# Side-chain substitutions in a minibinder for a Rhodospirillales toxin

Target, a toxin from Rhodospirillales: MCKRLRVSAPAKADLAHIGDHTRRVWGAAQKHKYLGLIKDKFNALRRMPGLGASRNDIAAGLRALMAERHIIFYRETQTELEIVRVLHGNMDVEALREGVLSVEL

Starting binder, 65 residues: SELERFLRTNPDPELRDVARRAIRAQRRHPGNAELRRKVRAFVRRPDDAALIDLEMLVEQLEDEQ

In silico complex, binder last:
Amino acid sequence: MCKRLRVSAPAKADLAHIGDHTRRVWGAAQKHKYLGLIKDKFNALRRMPGLGASRNDIAAGLRALMAERHIIFYRETQTELEIVRVLHGNMDVEALREGVLSVEL
Amino acid sequence: SELERFLRTNPDPELRDVARRAIRAQRRHPGNAELRRKVRAFVRRPDDAALIDLEMLVEQLEDEQ
């Protein structure tokens, strides 16, 4: 079964921010490596959507997968796997909840 | 095409690899509006988000072949 993976607009903004920050702090080579690891996780999720842990406590159907210093929030529908957000893992619980829920709009 | 012009003017090997794969994907899927939209976004501003977004779609289309 091969569902279409879709990166939401908020998640695209998250990735752009991660890329800009990583490039400025660590340089282009480290940015490339880091974003490559995130992309590898997206590919793993496309093939194995159940890989991440359930986060129904945040939103119905939501799952989360650790990717280095970030958490990939995603959900699966009958036709798609949607990357909802890519948020820094050191954010506190309330900030993570607010960041994820703001995508629902 | 936009991607052929991009290849003539952009030396970044990673961006070029995705552009070449996208050309092949467009040839095999000429009516794919989502692919056309992501290609335009990528060539207009080839930042990390556009690169990943296009690359994920291209990879999915390659798997379907």

The site combines hydrophobic target residues, including Leu15, Leu35 and Phe42, with basic ones, including Arg4, Lys12, Lys31, Lys39, Arg46 and Arg47. The binder meets it mainly through helix 4. None of these binders has been made or assayed; all structures and binding effects are predictions.

Each variant carries one binder substitution and is compared with the baseline, the best design up to that point.

## p.Asp63Trp

Near the end of helix 4, binder Asp63 forms salt bridges with target Arg46 and Arg47. Tryptophan here is predicted to destabilize the complex severely. No reliable binding arrangement emerges, plausibly because a bulky, neutral ring cannot replace the charge pairing.

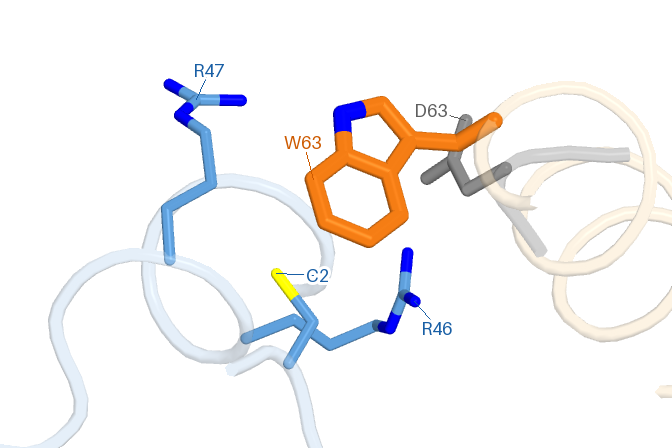
p.Asp63Trp near target Arg46 and Arg47, with the old side chain gray, the new one orange and target residues blue. Only one of the repeated predictions is pictured each time, with dashes for its possible hydrogen bonds; the text counts only contacts that most of the models share.

## p.Leu57Pro

Binder Leu57, within helix 4, only grazes target Arg4. Proline is predicted to destabilize the complex greatly, leaving its geometry uncertain. Proline lacks the backbone NH needed for helical hydrogen bonding, so it probably distorts the main binding helix.

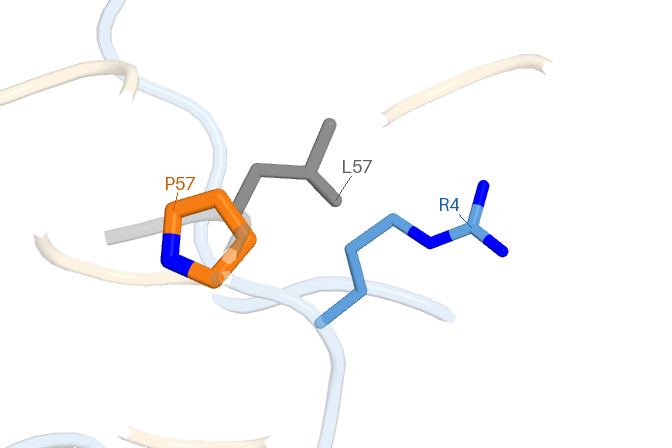
p.Leu57Pro beside target Arg4.

## p.Asp53Glu

Binder Asp53, in helix 4, packs against target Lys12 and forms a salt bridge with it. Lengthening it to glutamate is predicted to destabilize the complex. The bridge survives, but the packing moves to target Val7, and binder Gln60 loses its hydrogen bond to the backbone of target Leu5. Charge alone seems insufficient; reach also matters.

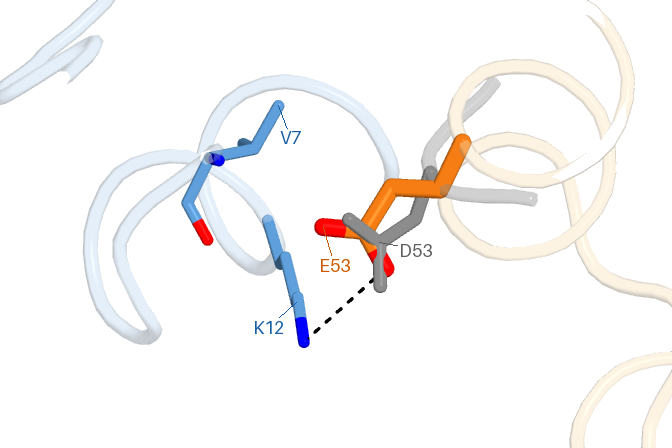
p.Asp53Glu with target Val7 and Lys12.

## p.Glu55Gly

Binder Glu55, also in helix 4, lies against target Lys39 and pairs with its charge. The glycine substitution is predicted to destabilize the complex. Gly55 makes no persistent target contact, and its flexibility may also weaken the helix.

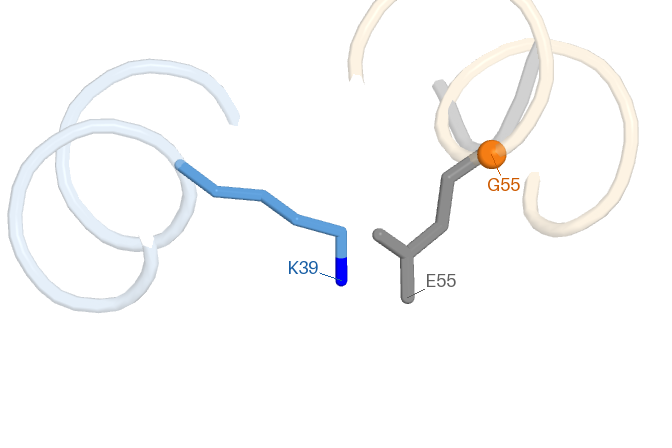
p.Glu55Gly opposite target Lys39.

## p.Asp53Gly

This variant removes the side chain of binder Asp53, the partner of target Lys12. The change is predicted to destabilize the complex sharply, and the binder cannot be placed with confidence. Glutamate at least preserved the salt bridge; glycine cannot, and it likely loosens the helix too.

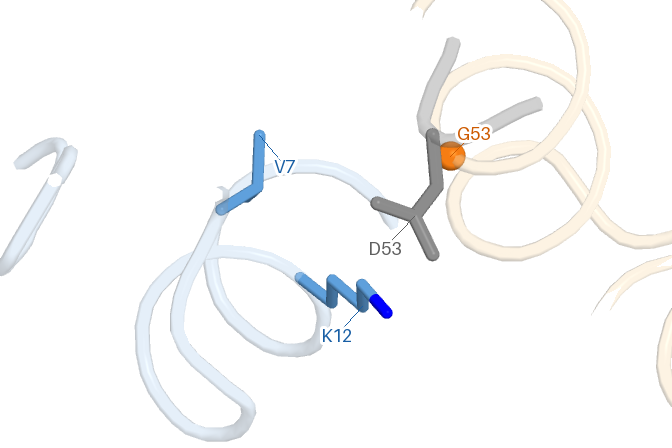
p.Asp53Gly with target Val7 and Lys12.

## p.Asp48His

Early in helix 4, binder Asp48 packs against target Lys31 and Leu35 and forms a salt bridge with Lys31. Histidine is predicted to destabilize the complex severely. No dependable docking results, perhaps because the larger, mostly neutral ring cannot balance the lysine's charge.

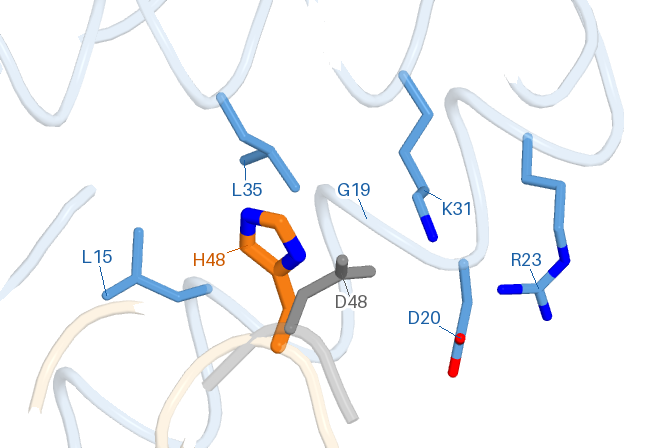
p.Asp48His among target Asp20, Lys31 and Leu35.

## p.Glu59Leu

Binder Glu59, in helix 4, hydrogen-bonds to target Asn43. Replacing it with leucine is predicted to destabilize the complex. Leu59 merely brushes target Arg46. Despite some new packing elsewhere, binder Asp48 loses its packing on target Lys31 and Leu35, and binder Glu14 its hydrogen bond to target His32. This position appears to need a polar group.

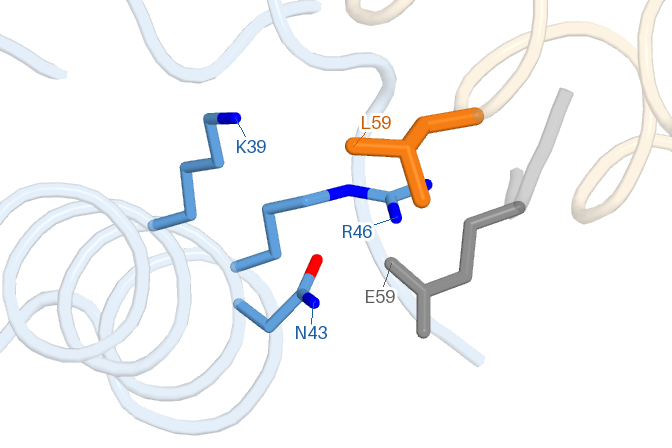
p.Glu59Leu near target Lys39, Asn43 and Arg46.

## p.Met56Leu

In the middle of helix 4, binder Met56 rests against target Leu5, Lys39, Phe42 and Asn43. Leucine is predicted to stabilize the complex, and this variant becomes the baseline.

Leu56 touches only Lys39 and Phe42. Binder Ile52 also loses its packing on target Phe42, and binder Glu55 its salt bridge to target Lys39, so the contacts do not explain the gain. One possibility is that leucine, being less flexible than methionine, gives up less freedom on binding.

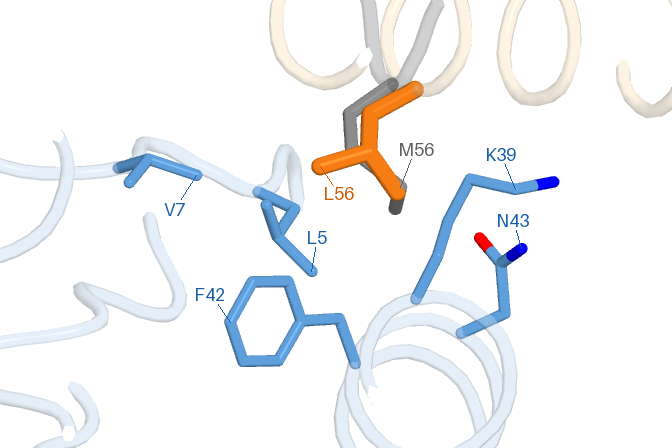
p.Met56Leu with target Leu5, Lys39, Phe42 and Asn43.

## p.Asp48Asn

In the Leu56 baseline, binder Asp48 retains its contacts with target Lys31 and Leu35 but lies near the like-charged target Asp20. Its neutral counterpart, asparagine, is predicted to destabilize the complex greatly.

Asn48 hydrogen-bonds to Asp20 and Lys31 but loses the salt bridge and the Leu35 contact. The binder shifts, and its Glu14 leaves target His32 for Lys31. The attraction to Lys31 apparently outweighs any repulsion from Asp20.

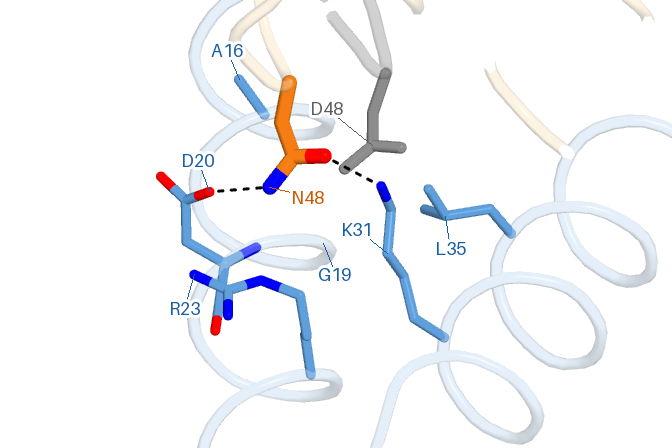
p.Asp48Asn among target Asp20, Lys31 and Leu35.

## p.Glu59Asp

Binder Glu59 now forms a salt bridge with target Lys39 as well as its hydrogen bond to target Asn43. Shortening it to aspartate is predicted to stabilize the complex, so the baseline now carries both Leu56 and Asp59.

Asp59 makes the same interactions, which leaves the gain unexplained by contacts alone. A shorter side chain may hold the carboxylate in place at a lower entropic cost.

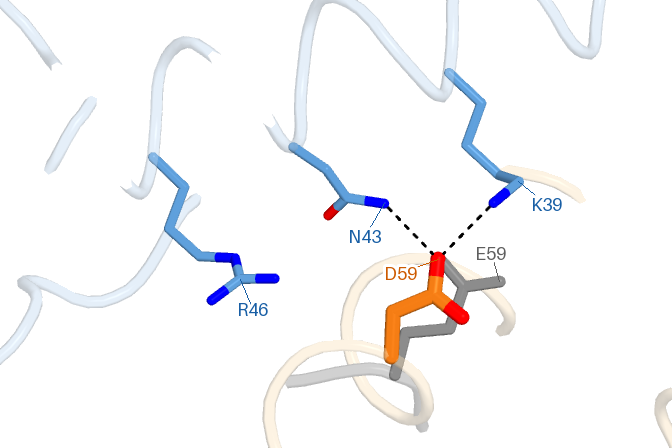
p.Glu59Asp with target Lys39, Asn43 and Arg46.

## p.Asp48Asn with Leu56 and Asp59

In this baseline too, binder Asp48 pairs with target Lys31 and packs against target Leu35, close to target Asp20. Asparagine is again predicted to destabilize the complex greatly. Asn48 hydrogen-bonds to Asp20 and Lys31 and packs against target Ala16 and Asp20, while binder Asp63 loses its bridge to target Arg47. Together with the histidine variant, this suggests that position 48 needs its negative charge.

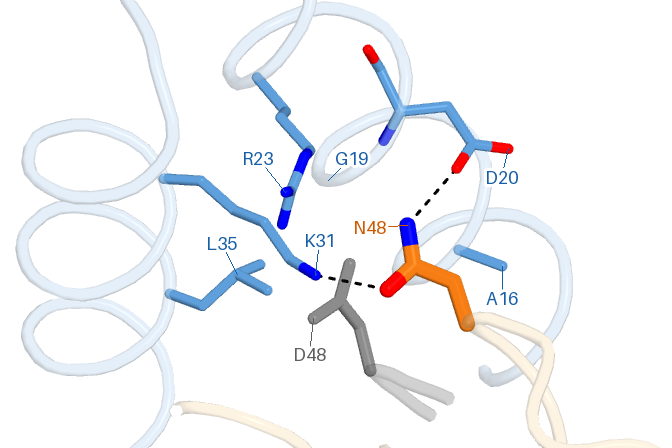
p.Asp48Asn near target Ala16, Asp20, Lys31 and Leu35.

## p.Gln60Trp

Binder Gln60, in helix 4, hydrogen-bonds to the backbone of target Lys3 and packs against target Arg4 and Arg46. The tryptophan variant is predicted to destabilize the complex. Its ring spreads over target Cys2, Lys3, Arg4 and Arg46, but the hydrogen bond is gone. Broader packing seems a poor exchange for a polar interaction here.

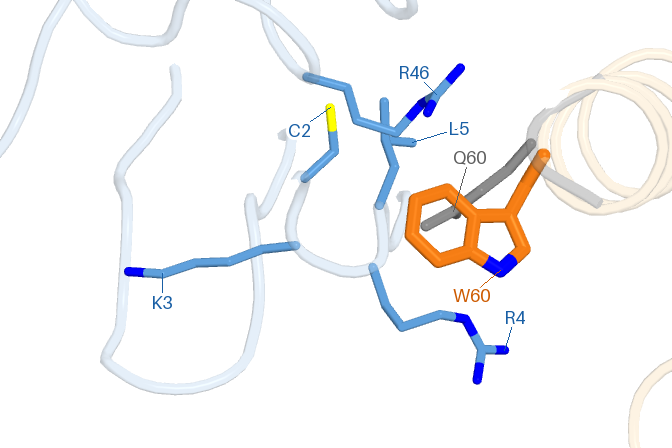
p.Gln60Trp with target Cys2, Lys3, Arg4 and Arg46.

## p.Glu55Arg

Binder Glu55 still packs against target Lys39, though without a salt bridge. Reversing its charge with arginine is predicted to destabilize the complex severely, and no convincing binding mode is found. Repulsion from Lys39 would explain why arginine fares worse against its baseline than glycine did.

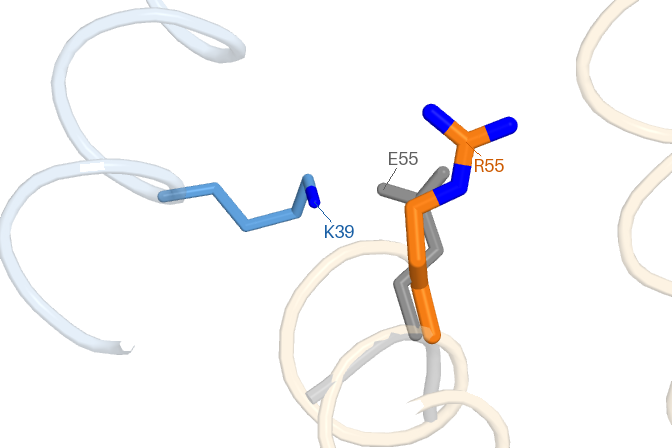
p.Glu55Arg opposite target Lys39.

## p.Glu14Phe

In helix 2, binder Glu14 packs against target His32 and hydrogen-bonds to it. Phenylalanine is predicted to leave the stability of the complex essentially unchanged, and the baseline keeps Glu14. Phe14 retains only the packing, so the hydrogen bond may contribute little, or ring contact may compensate.

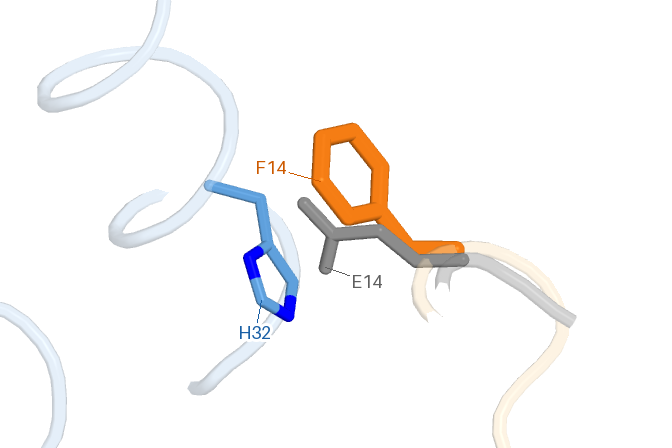
p.Glu14Phe beside target His32.

## p.Gln60Glu

Here glutamate replaces binder Gln60, which hydrogen-bonds to the target Lys3 backbone and lies against target Arg4 and Arg46. The predicted effect on stability is about neutral, and Gln60 is retained. Glu60 trades the hydrogen bond for a salt bridge with Arg4 and still packs against Arg46. Either polar interaction seems to serve.

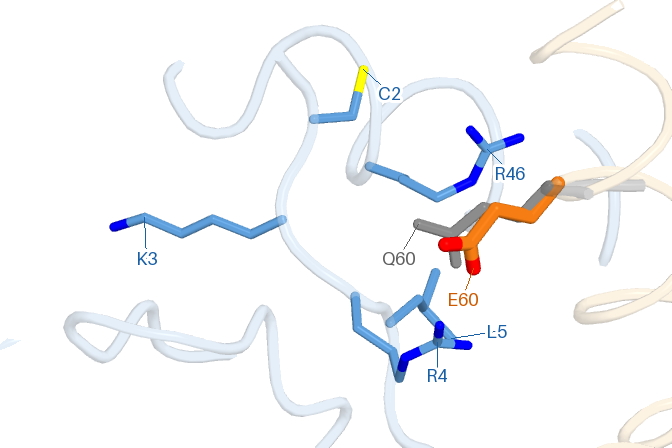
p.Gln60Glu with target Lys3, Arg4 and Arg46.

## p.Asp63Ser

Binder Asp63 still bridges target Arg46 and Arg47. Serine is predicted to destabilize the complex. Ser63 makes only glancing contact with Arg46. Since both small and large neutral residues do worse here, the lost charge is the likely common cause.

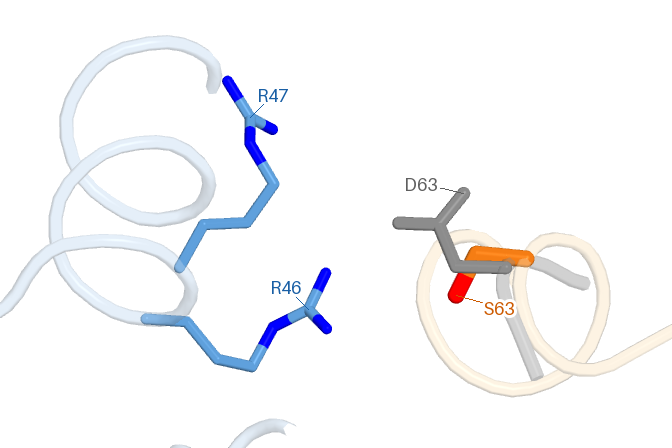
p.Asp63Ser near target Arg46 and Arg47.

## The final design

The best design carries p.Met56Leu and p.Glu59Asp. It is predicted to form a much more stable complex than the starting binder, with a confidently modelled interface.

Final sequence: SELERFLRTNPDPELRDVARRAIRAQRRHPGNAELRRKVRAFVRRPDDAALIDLELLVDQLEDEQ

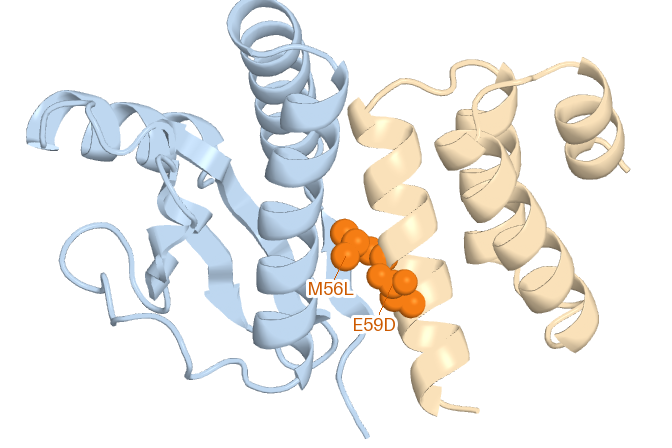
The final complex, with the target pale blue, the binder pale orange and the side chains that differ from the start as orange spheres.

## What this target wants from a binder

The predictions favor an unbroken helix that presents acidic side chains to the target's basic ones: binder Asp48 to Lys31, Asp53 to Lys12, Glu55 to Lys39, Asp59 to Lys39 and Asn43, and Asp63 to Arg46 and Arg47. At positions 53 and 59, aspartate is preferred to glutamate.

Among these charges, binder Leu56 packs against target Phe42 and is favored over methionine. Binder Ile52 covers target Leu15 and Leu35, although no substitution tests it. Position 60 accepts glutamine or glutamate, and position 14 glutamate or phenylalanine.

The predictions disfavor neutralizing the helix 4 acids, placing a positive charge opposite target Lys39, putting tryptophan at 60 or 63, and introducing glycine at 53 or 55 or proline at 57. Additional contacts alone do not guarantee better predicted binding.